A valine on a strand of the target, a PepSY domain-containing protein from Flavobacteriales, lay at the centre of the site described here. A 65-residue minibinder started out with both a helix and a strand against it. Every structure and every effect on binding below was computed, and none was measured.

Target sequence: MTTEKFDITTFEKNKVNGECNYILEDGTKIKQFSTNEYYIEIITPPKPALFERYKKFYKTGELYLFFIIFPNDFIKLRKEYDKTGKLIEEIDYDKPFKFTFEQLLDLIKKEKDTIDLFDKHTIISRGVIEQDTVWEIVYRKTYGRRERIIVDGITGEILKRNYYLHLDN

Starting binder sequence: MKFAAVSDEEMEEIEEDAEEFLRKHGYPPDDAEITEVEEVEKDGETYLNVYFRAHGQKFRFRRKR

A model of the two together, with the target as the first chain:
């Protein structure tokens, strides 16, 4: 059950070029904007926090969707509500990954290369390739070169290491 | 994104396969967005590597052409 509402009046009053951006006392960044169907709010806690909260509200103001995400590619949690505030679906996307994100961070720390989680070129994603539940780590080793590590999402074994050439735009 | 040349019928089959792939791996079978279809040869057979996203995650499966 949620009673959360998007503050439409404040957003419409304060928006600049369709967006509101502000920072809370603790350093948390709030970005708000609208689409044709929804109001969107993205909550980004200050470092060292790694996860954002992403909210969609109906145009009438009620919370519709709540996500916890790692920016750029994967969702940890999805909650869906009806217009009365009743939780109608909850999906824990972490559940298949017995080798957890925290364990993946420990693996990253053991790597010979320094992998900066806040670097814009670092991408951590996950999913399924054929039969394998996997984590994927992509990072910039040098200008024009991206390293890729595929890690078993159950056991934590490194399944593949390769690289590719990339032109930074 | 690279898409092999596929018919509308073949694309429909690919989309159904993606939904089945999601179900097989414990995901809701909706929200599949095909992002790439790559033709590959293996052992004299032609396959399609199908890449898709769903539920904030990345997926790849292979289907025989």
């Amino acid at each position: 059950m949620t009673t959360e509402k998007f503050d439409i009046t404040t957003f419409e009053k304060n928006k600049v070029n369709g967006e509101c951006n502000y920072i809370l006392e603790d350093g948390t960044k709030i970005k708000q904007f609208s689409t044709n169907e929804y109001y969107i709010e993205i909550i980004t806690p200050p470092k060292p926090a790694l996860f954002e909260r992403y909210k969609k509200f109906y145009k009438t103001g009620e919370l519709y969707l709540f996500f916890i995400i790692f920016p750029n590619d994967f969702i940890k949690l999805r909650k869906e509500y009806d217009k009365t505030g009743k939780l109608i679906e909850e999906i824990d996307y972490d559940k298949p990954f017995k080798f957890t994100f925290e364990q993946l961070l420990d693996l990253i720390k053991k790597e010979k290369d320094t992998i900066d989680l806040f670097d814009k070129h670092t991408i951590i994603s996950r999913g399924v390739i054929e039969q394998d539940t996997v984590w994927e780590i992509v990072y910039r080793k040098t200008y024009g070169r991206r390293e890729r590590i595929i890690v078993d999402g159950i056991t934590g074994e490194i399944l593949k290491r390769n690289y590719y050439l990339h032109l930074d735009n | 994104m690279k898409f092999a040349a596929v018919s509308d019928e073949e694309m429909e089959e690919i989309e159904e396969d993606a939904e089945e792939f999601l179900r097989k791996h414990g995901y809701p079978p909706d929200d599949a967005e095909i992002t790439e279809v790559e033709e590959v040869e293996k052992d004299g057979e032609t396959y399609l590597n199908v890449y898709f996203r769903a539920h904030g995650q990345k997926f790849r499966f292979r289907r025989k052409r």

That valine was the target's Val128. The binder's third strand paired with the target's backbone at Arg126, Val128 and Glu130, while binder loops reached the target's Ile91 and Tyr93. Each step applied one or more swaps to the template, meaning the best design so far, and was compared with it.

Step 1 combined H55F and K58Y. The binder's loop residue His55 had packed against and hydrogen-bonded to the target's Tyr93. Lys58, in the third strand, had touched the target's Ser125, formed a salt bridge with Glu136 and made backbone hydrogen bonds to Arg126 and Val128. Computed binding went down sharply, and no reliable complex emerged. Losing either polar side-chain interaction could have contributed.

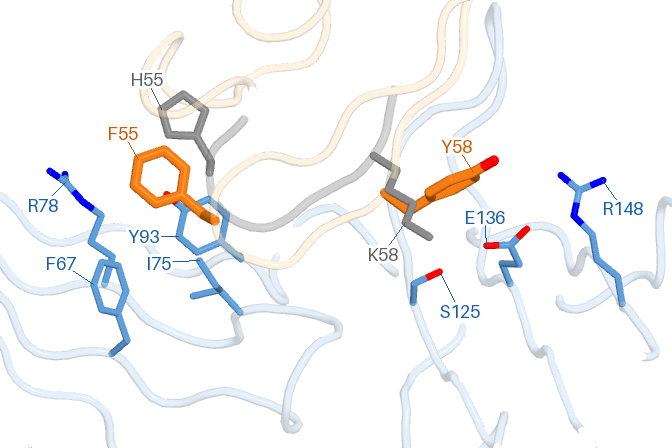
H55F and K58Y near the target's Tyr93, Ser125 and Glu136, with old side chains gray, new ones orange and target residues blue. These views use one predicted model apiece and draw its polar contacts as dashes; the description keeps to bonds found in a majority of the models.

Step 2 made F21M, Q57L and K58F. Phe21, in the binder's first helix, had rested on the target's Val128 and Glu130, Gln57 on Arg126, and Lys58 had bridged to Glu136. The trio was predicted to strengthen binding greatly and became the template. Met21 kept Val128, and Leu57 met Phe97, Arg126 and Gly127. Phe58 preserved the backbone bonds and spread across Ser125, Arg126, Gly127, Ile129, Val134 and Glu136. Broader nonpolar burial probably outweighed the lost salt bridge, though no single swap could be credited.

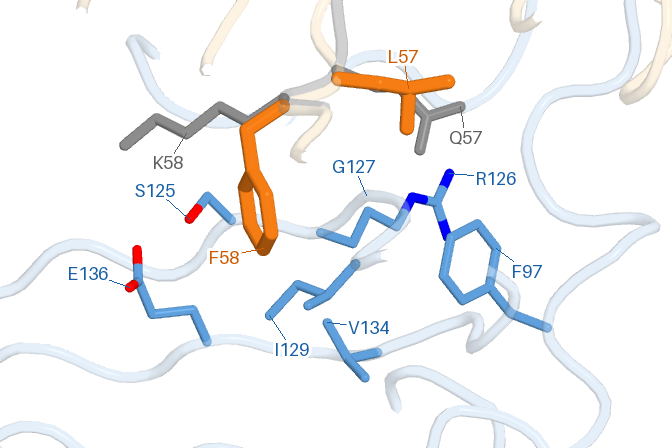
Q57L and K58F beside the target's Phe97, Arg126, Gly127, Ile129 and Val134.

Step 3 paired G56V with F58V. The binder's loop residue Gly56 had only grazed the target's Asp73, Phe74, Ile75 and Arg126, whereas Phe58 had covered the patch around Gly127. A large drop in computed binding followed, and the binder's placement became uncertain. Valine was probably too short to replace the ring, and its branching may also have strained the loop.

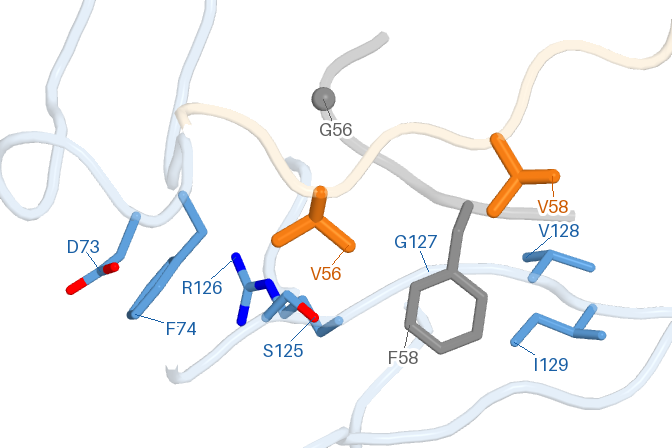
G56V and F58V with the target's Asp73, Phe74 and Ser125 to Ile129.

In step 4, F58M alone replaced the ring lying across that same patch. This swap was predicted to weaken binding. Met58 retained the backbone bonds and packed against the target's Arg126 and Glu136, but lost Ser125, Gly127, Ile129 and Val134. The shape of a flat ring seemed to matter here, beyond nonpolar character.

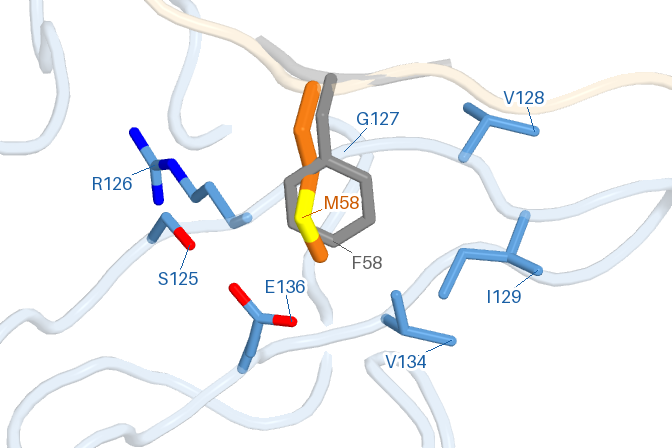
F58M among the target's Ser125, Gly127, Ile129, Val134 and Glu136.

Step 5 tried F58W and F59Y, changing that ring and its neighbour in the binder, which had leaned on the target's Val128. Computed binding fell steeply, with no dependable arrangement of the two chains. Tryptophan may have been too bulky, or the tyrosine hydroxyl may have suited a nonpolar contact poorly.

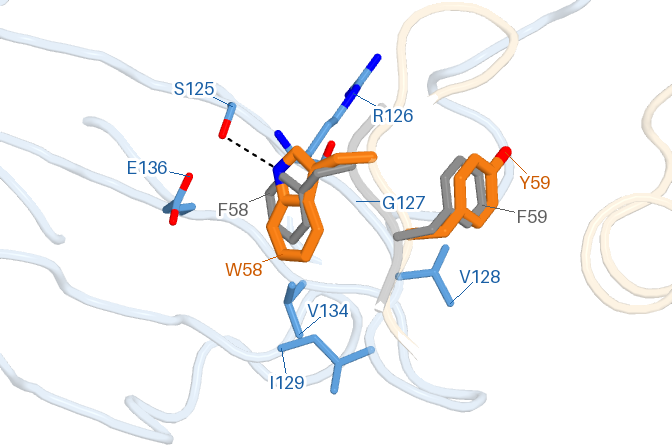
F58W and F59Y beside the target's Arg126, Val128, Val134 and Glu136.

Step 6 introduced H25W in the binder's first helix, where histidine had touched the target's Val128. Computed binding went up, and the swap joined the template. Trp25 held on to Val128 and also reached Gln131 and Thr133. Its larger ring system likely covered surface that histidine had left exposed.

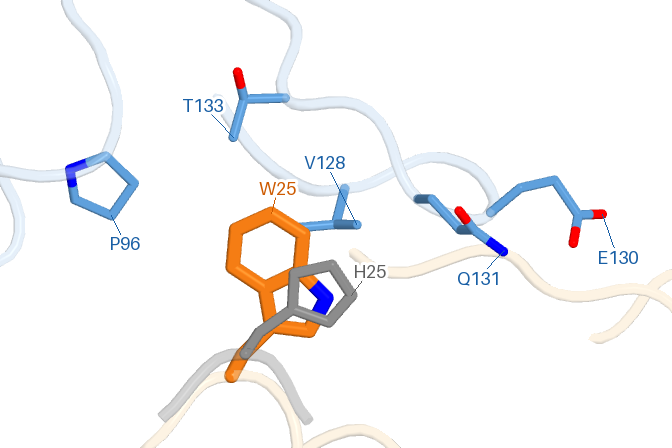
H25W near the target's Pro96, Val128, Gln131 and Thr133.

Step 7 made G56E, at the binder glycine that had skimmed the target's Asp73 to Ile75 and Arg126. The change was predicted to weaken binding. Glu56 nevertheless packed against Ile75, and the binder's Leu57 gained the target's Tyr93. These contacts did not explain the decline, but a negative charge near Asp73 may have been unfavorable.

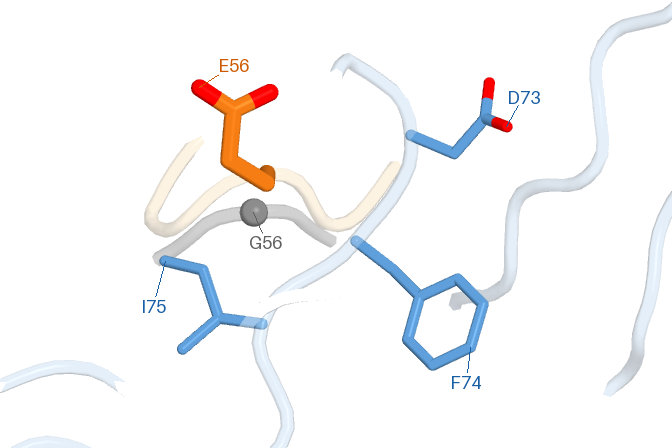
G56E next to the target's Asp73, Phe74 and Ile75.

Step 8 grouped P28G, L57V and F61L. The binder's loop residue Pro28 had sat on the target's Ile91, Leu57 on Phe97, Arg126 and Gly127, and Phe61 had brushed Glu130. Much weaker binding was predicted, without a trustworthy complex. All three swaps shrank side chains, and glycine may also have loosened the loop.

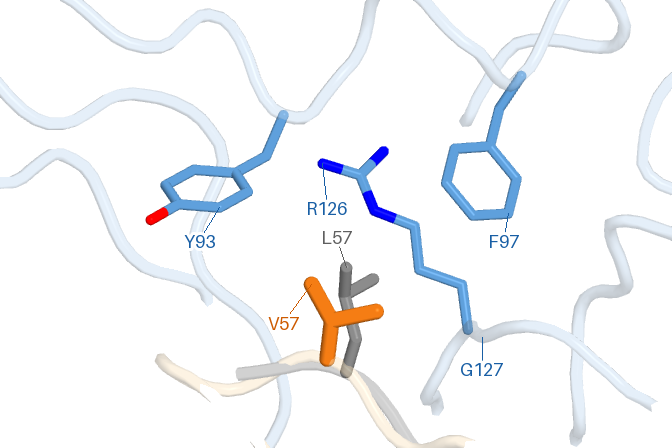
L57V with the target's Tyr93, Phe97, Arg126 and Gly127.

Step 9 made I14V in the binder's first helix, where isoleucine had no lasting contact with the target. Computed binding stayed about level, and the template was retained. Valine made no steady contact either, so the lost methyl group apparently mattered little.

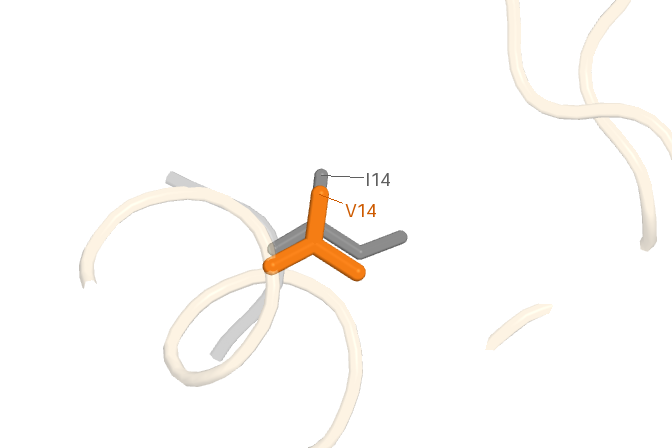
I14V, with no target residue close enough to be drawn.

Step 10 combined H55I, G56L and R60V. His55 had bonded to the target's Tyr93 and Gly56 had hovered near Ile75. The binder's Arg60 had packed on the target's Ile129 and shared backbone bonds with Val128 and Glu130. Computed binding went far down, and the model settled on no clear position. As in step 1, the histidine's hydrogen bond was removed, though the other swaps could equally have been responsible.

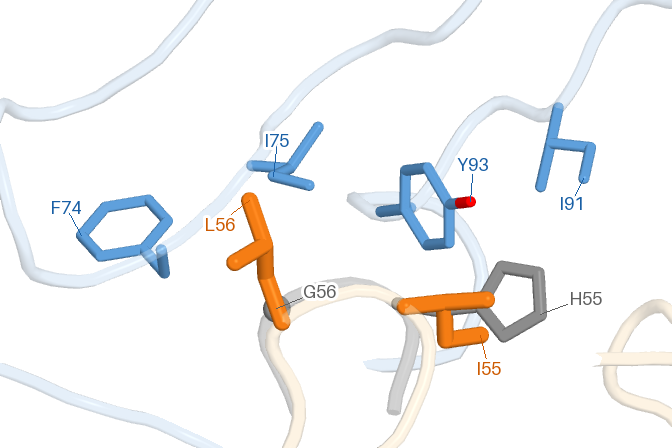
H55I and G56L laid onto the earlier design's pose, near the target's Phe74, Ile75, Ile91 and Tyr93.

Step 11 brought M21K, R53F and F59D. The binder's Met21 had touched the target's Val128 and Glu130, and Phe59 had touched Val128. Arg53, in the binder's second strand, had only just reached the target's Asp73. The set was predicted to weaken binding severely and gave no credible complex. Charged groups around a nonpolar valine would be costly to bury, which offered a plausible reason.

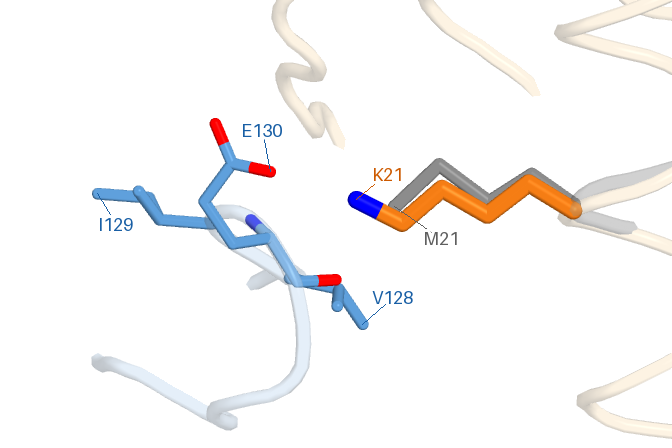
M21K laid onto the earlier design's pose, beside the target's Val128, Ile129 and Glu130.

Step 12 made E33D and K42D in the binder's first strand, where neither residue had steadily touched the target. Predicted binding was essentially unchanged, so the template stood. Both aspartates also stayed clear of the target, which probably explained why even a charge reversal was tolerated.

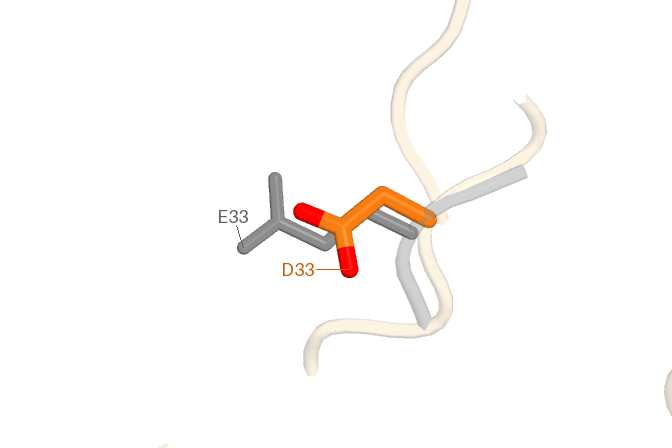
E33D, with no target residue near enough to appear.

Step 13 tested Y27T in a binder loop, where tyrosine had lain against the target's Ile91 and Tyr93. This lone swap was predicted to weaken binding greatly, leaving the complex poorly defined. Threonine was presumably too small to span those nonpolar side chains, suggesting an important anchor away from the paired strands.

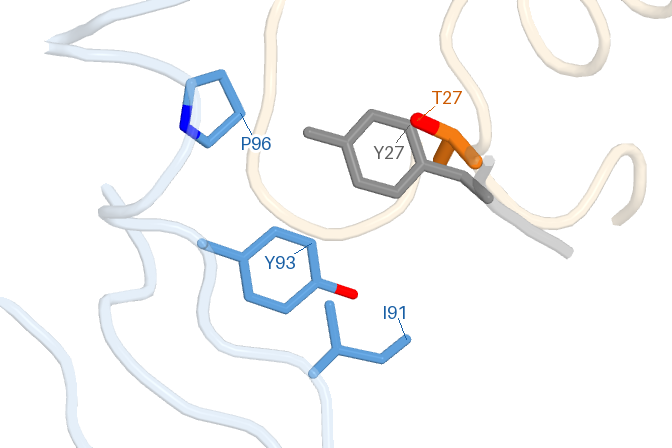
Y27T near the target's Ile91, Tyr93 and Pro96.

Step 14 joined L57I, F61W and R62Q in the binder's third strand. Leu57 had packed on the target's Phe97, Arg126 and Gly127, Phe61 had grazed Glu130, and Arg62 had made a backbone hydrogen bond to it. Computed binding went down. Ile57 touched Tyr93 and Gly127 but lost Phe97 and Arg126, while Trp61 packed on Glu130 and Gln62 kept the bond. The binder's Asp30 and Arg60 gained salt bridges to the target's Arg78 and Glu136, respectively, but Met21 left Val128. The lost packing may have outweighed the new charge pairs.

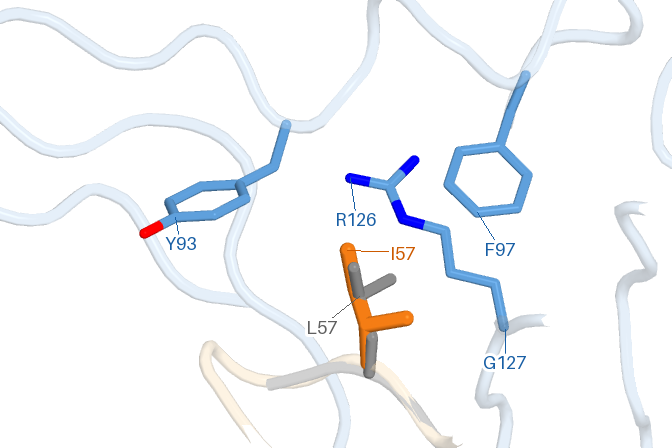
L57I with the target's Tyr93, Phe97, Arg126 and Gly127.

Step 15 made A18V, K42E and F58R. The binder's Ala18, in the first helix, and Lys42 had lacked steady target contacts, while Phe58 had covered Ser125 to Gly127, Val134 and Glu136. Predicted binding dropped heavily, and no convincing complex formed. Arginine could in principle have paired with Glu136, but losing the phenyl ring was the likeliest cause, with the other swaps not ruled out.

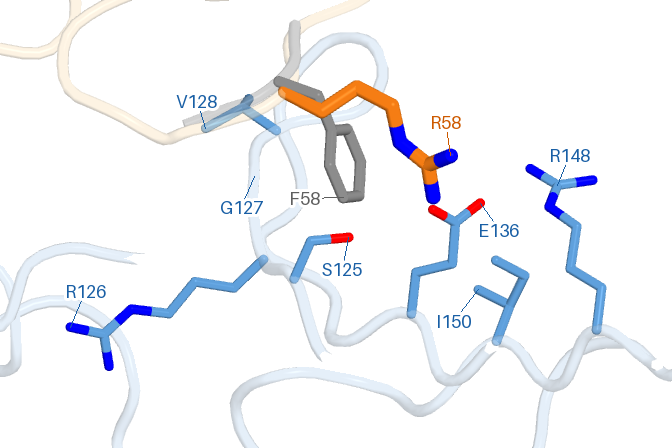
F58R laid onto the earlier design's pose, near the target's Ser125, Glu136, Arg148 and Ile150.

Step 16 paired G56K with R60M. The binder's Gly56 had made only glancing contacts around the target's Ile75, and Arg60 had lain on Ile129 with backbone bonds to Val128 and Glu130. The pair was predicted to strengthen binding and was carried forward. Lys56 packed on Ile75, and Met60 kept its predecessor's contacts while adding packing on Glu130. The binder's Leu57 gained Tyr93, and Arg62 lost its bond to Glu130. Glutamate at 56 had produced the same Ile75 and Tyr93 contacts, so the benefit may have come from positive charge near Asp73, from methionine's packing, or from both.

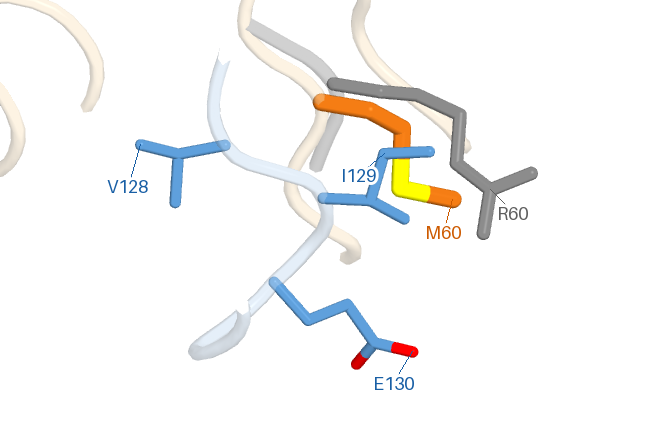
R60M beside the target's Val128, Ile129 and Glu130.

Step 17 made L57F, F58Y and R62F. The binder's Leu57 had nestled among the target's Tyr93, Phe97, Arg126 and Gly127, Phe58 had covered its usual patch, and Arg62 had scarcely reached Glu130. Computed binding went down by a wide margin, with no reliable placement. A ring at 57 may have crowded its niche, or a hydroxyl at 58 may have fitted poorly, as was also possible in step 1.

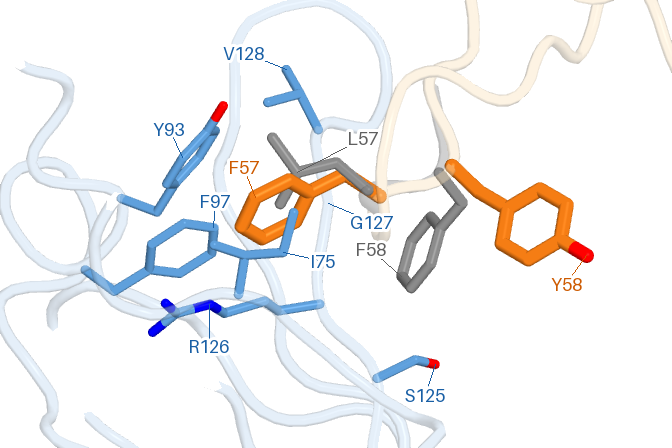
L57F and F58Y laid onto the earlier design's pose, near the target's Tyr93, Phe97 and Ser125 to Val128.

The best design overall was the template from step 16, carrying F21M, H25W, G56K, Q57L, K58F and R60M. It was predicted to bind far more strongly than the start, with a confidently modelled interface in which Trp25 also touched the target's Pro96.

Final binder sequence: MKFAAVSDEEMEEIEEDAEEMLRKWGYPPDDAEITEVEEVEKDGETYLNVYFRAHKLFFMFRRKR

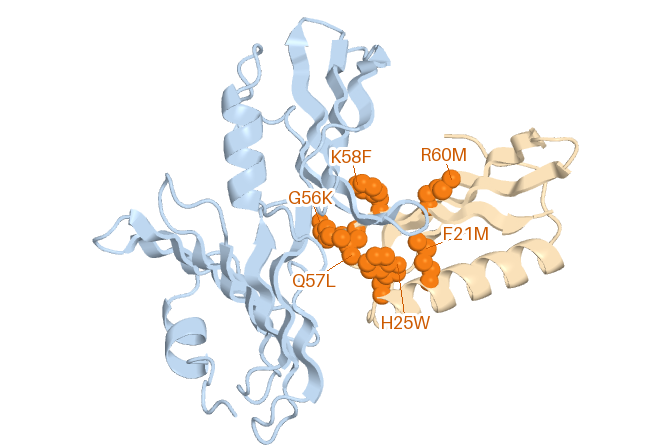
The whole final complex, with the target pale blue, the binder pale orange and side chains that differ from the start as orange spheres.

For this target, the predictions favored a binder strand paired with the backbone of Arg126, Val128 and Glu130 and flanked by well-fitted nonpolar side chains. Single swaps gave the clearest support to phenylalanine at binder position 58, tryptophan at 25 and tyrosine at 27. Evidence from combined swaps favored leucine at 57, methionine at 21 and phenylalanine at 59 around Val128, lysine at 56 together with methionine at 60, and retaining His55 and Pro28 against the target's Tyr93 and Ile91. The predictions disfavored shrinking the ring at 27, replacing the ring at 58 and placing glutamate at 56. Less certainly, they also argued against charges at 21 and 59 and against valine, isoleucine or phenylalanine at 57.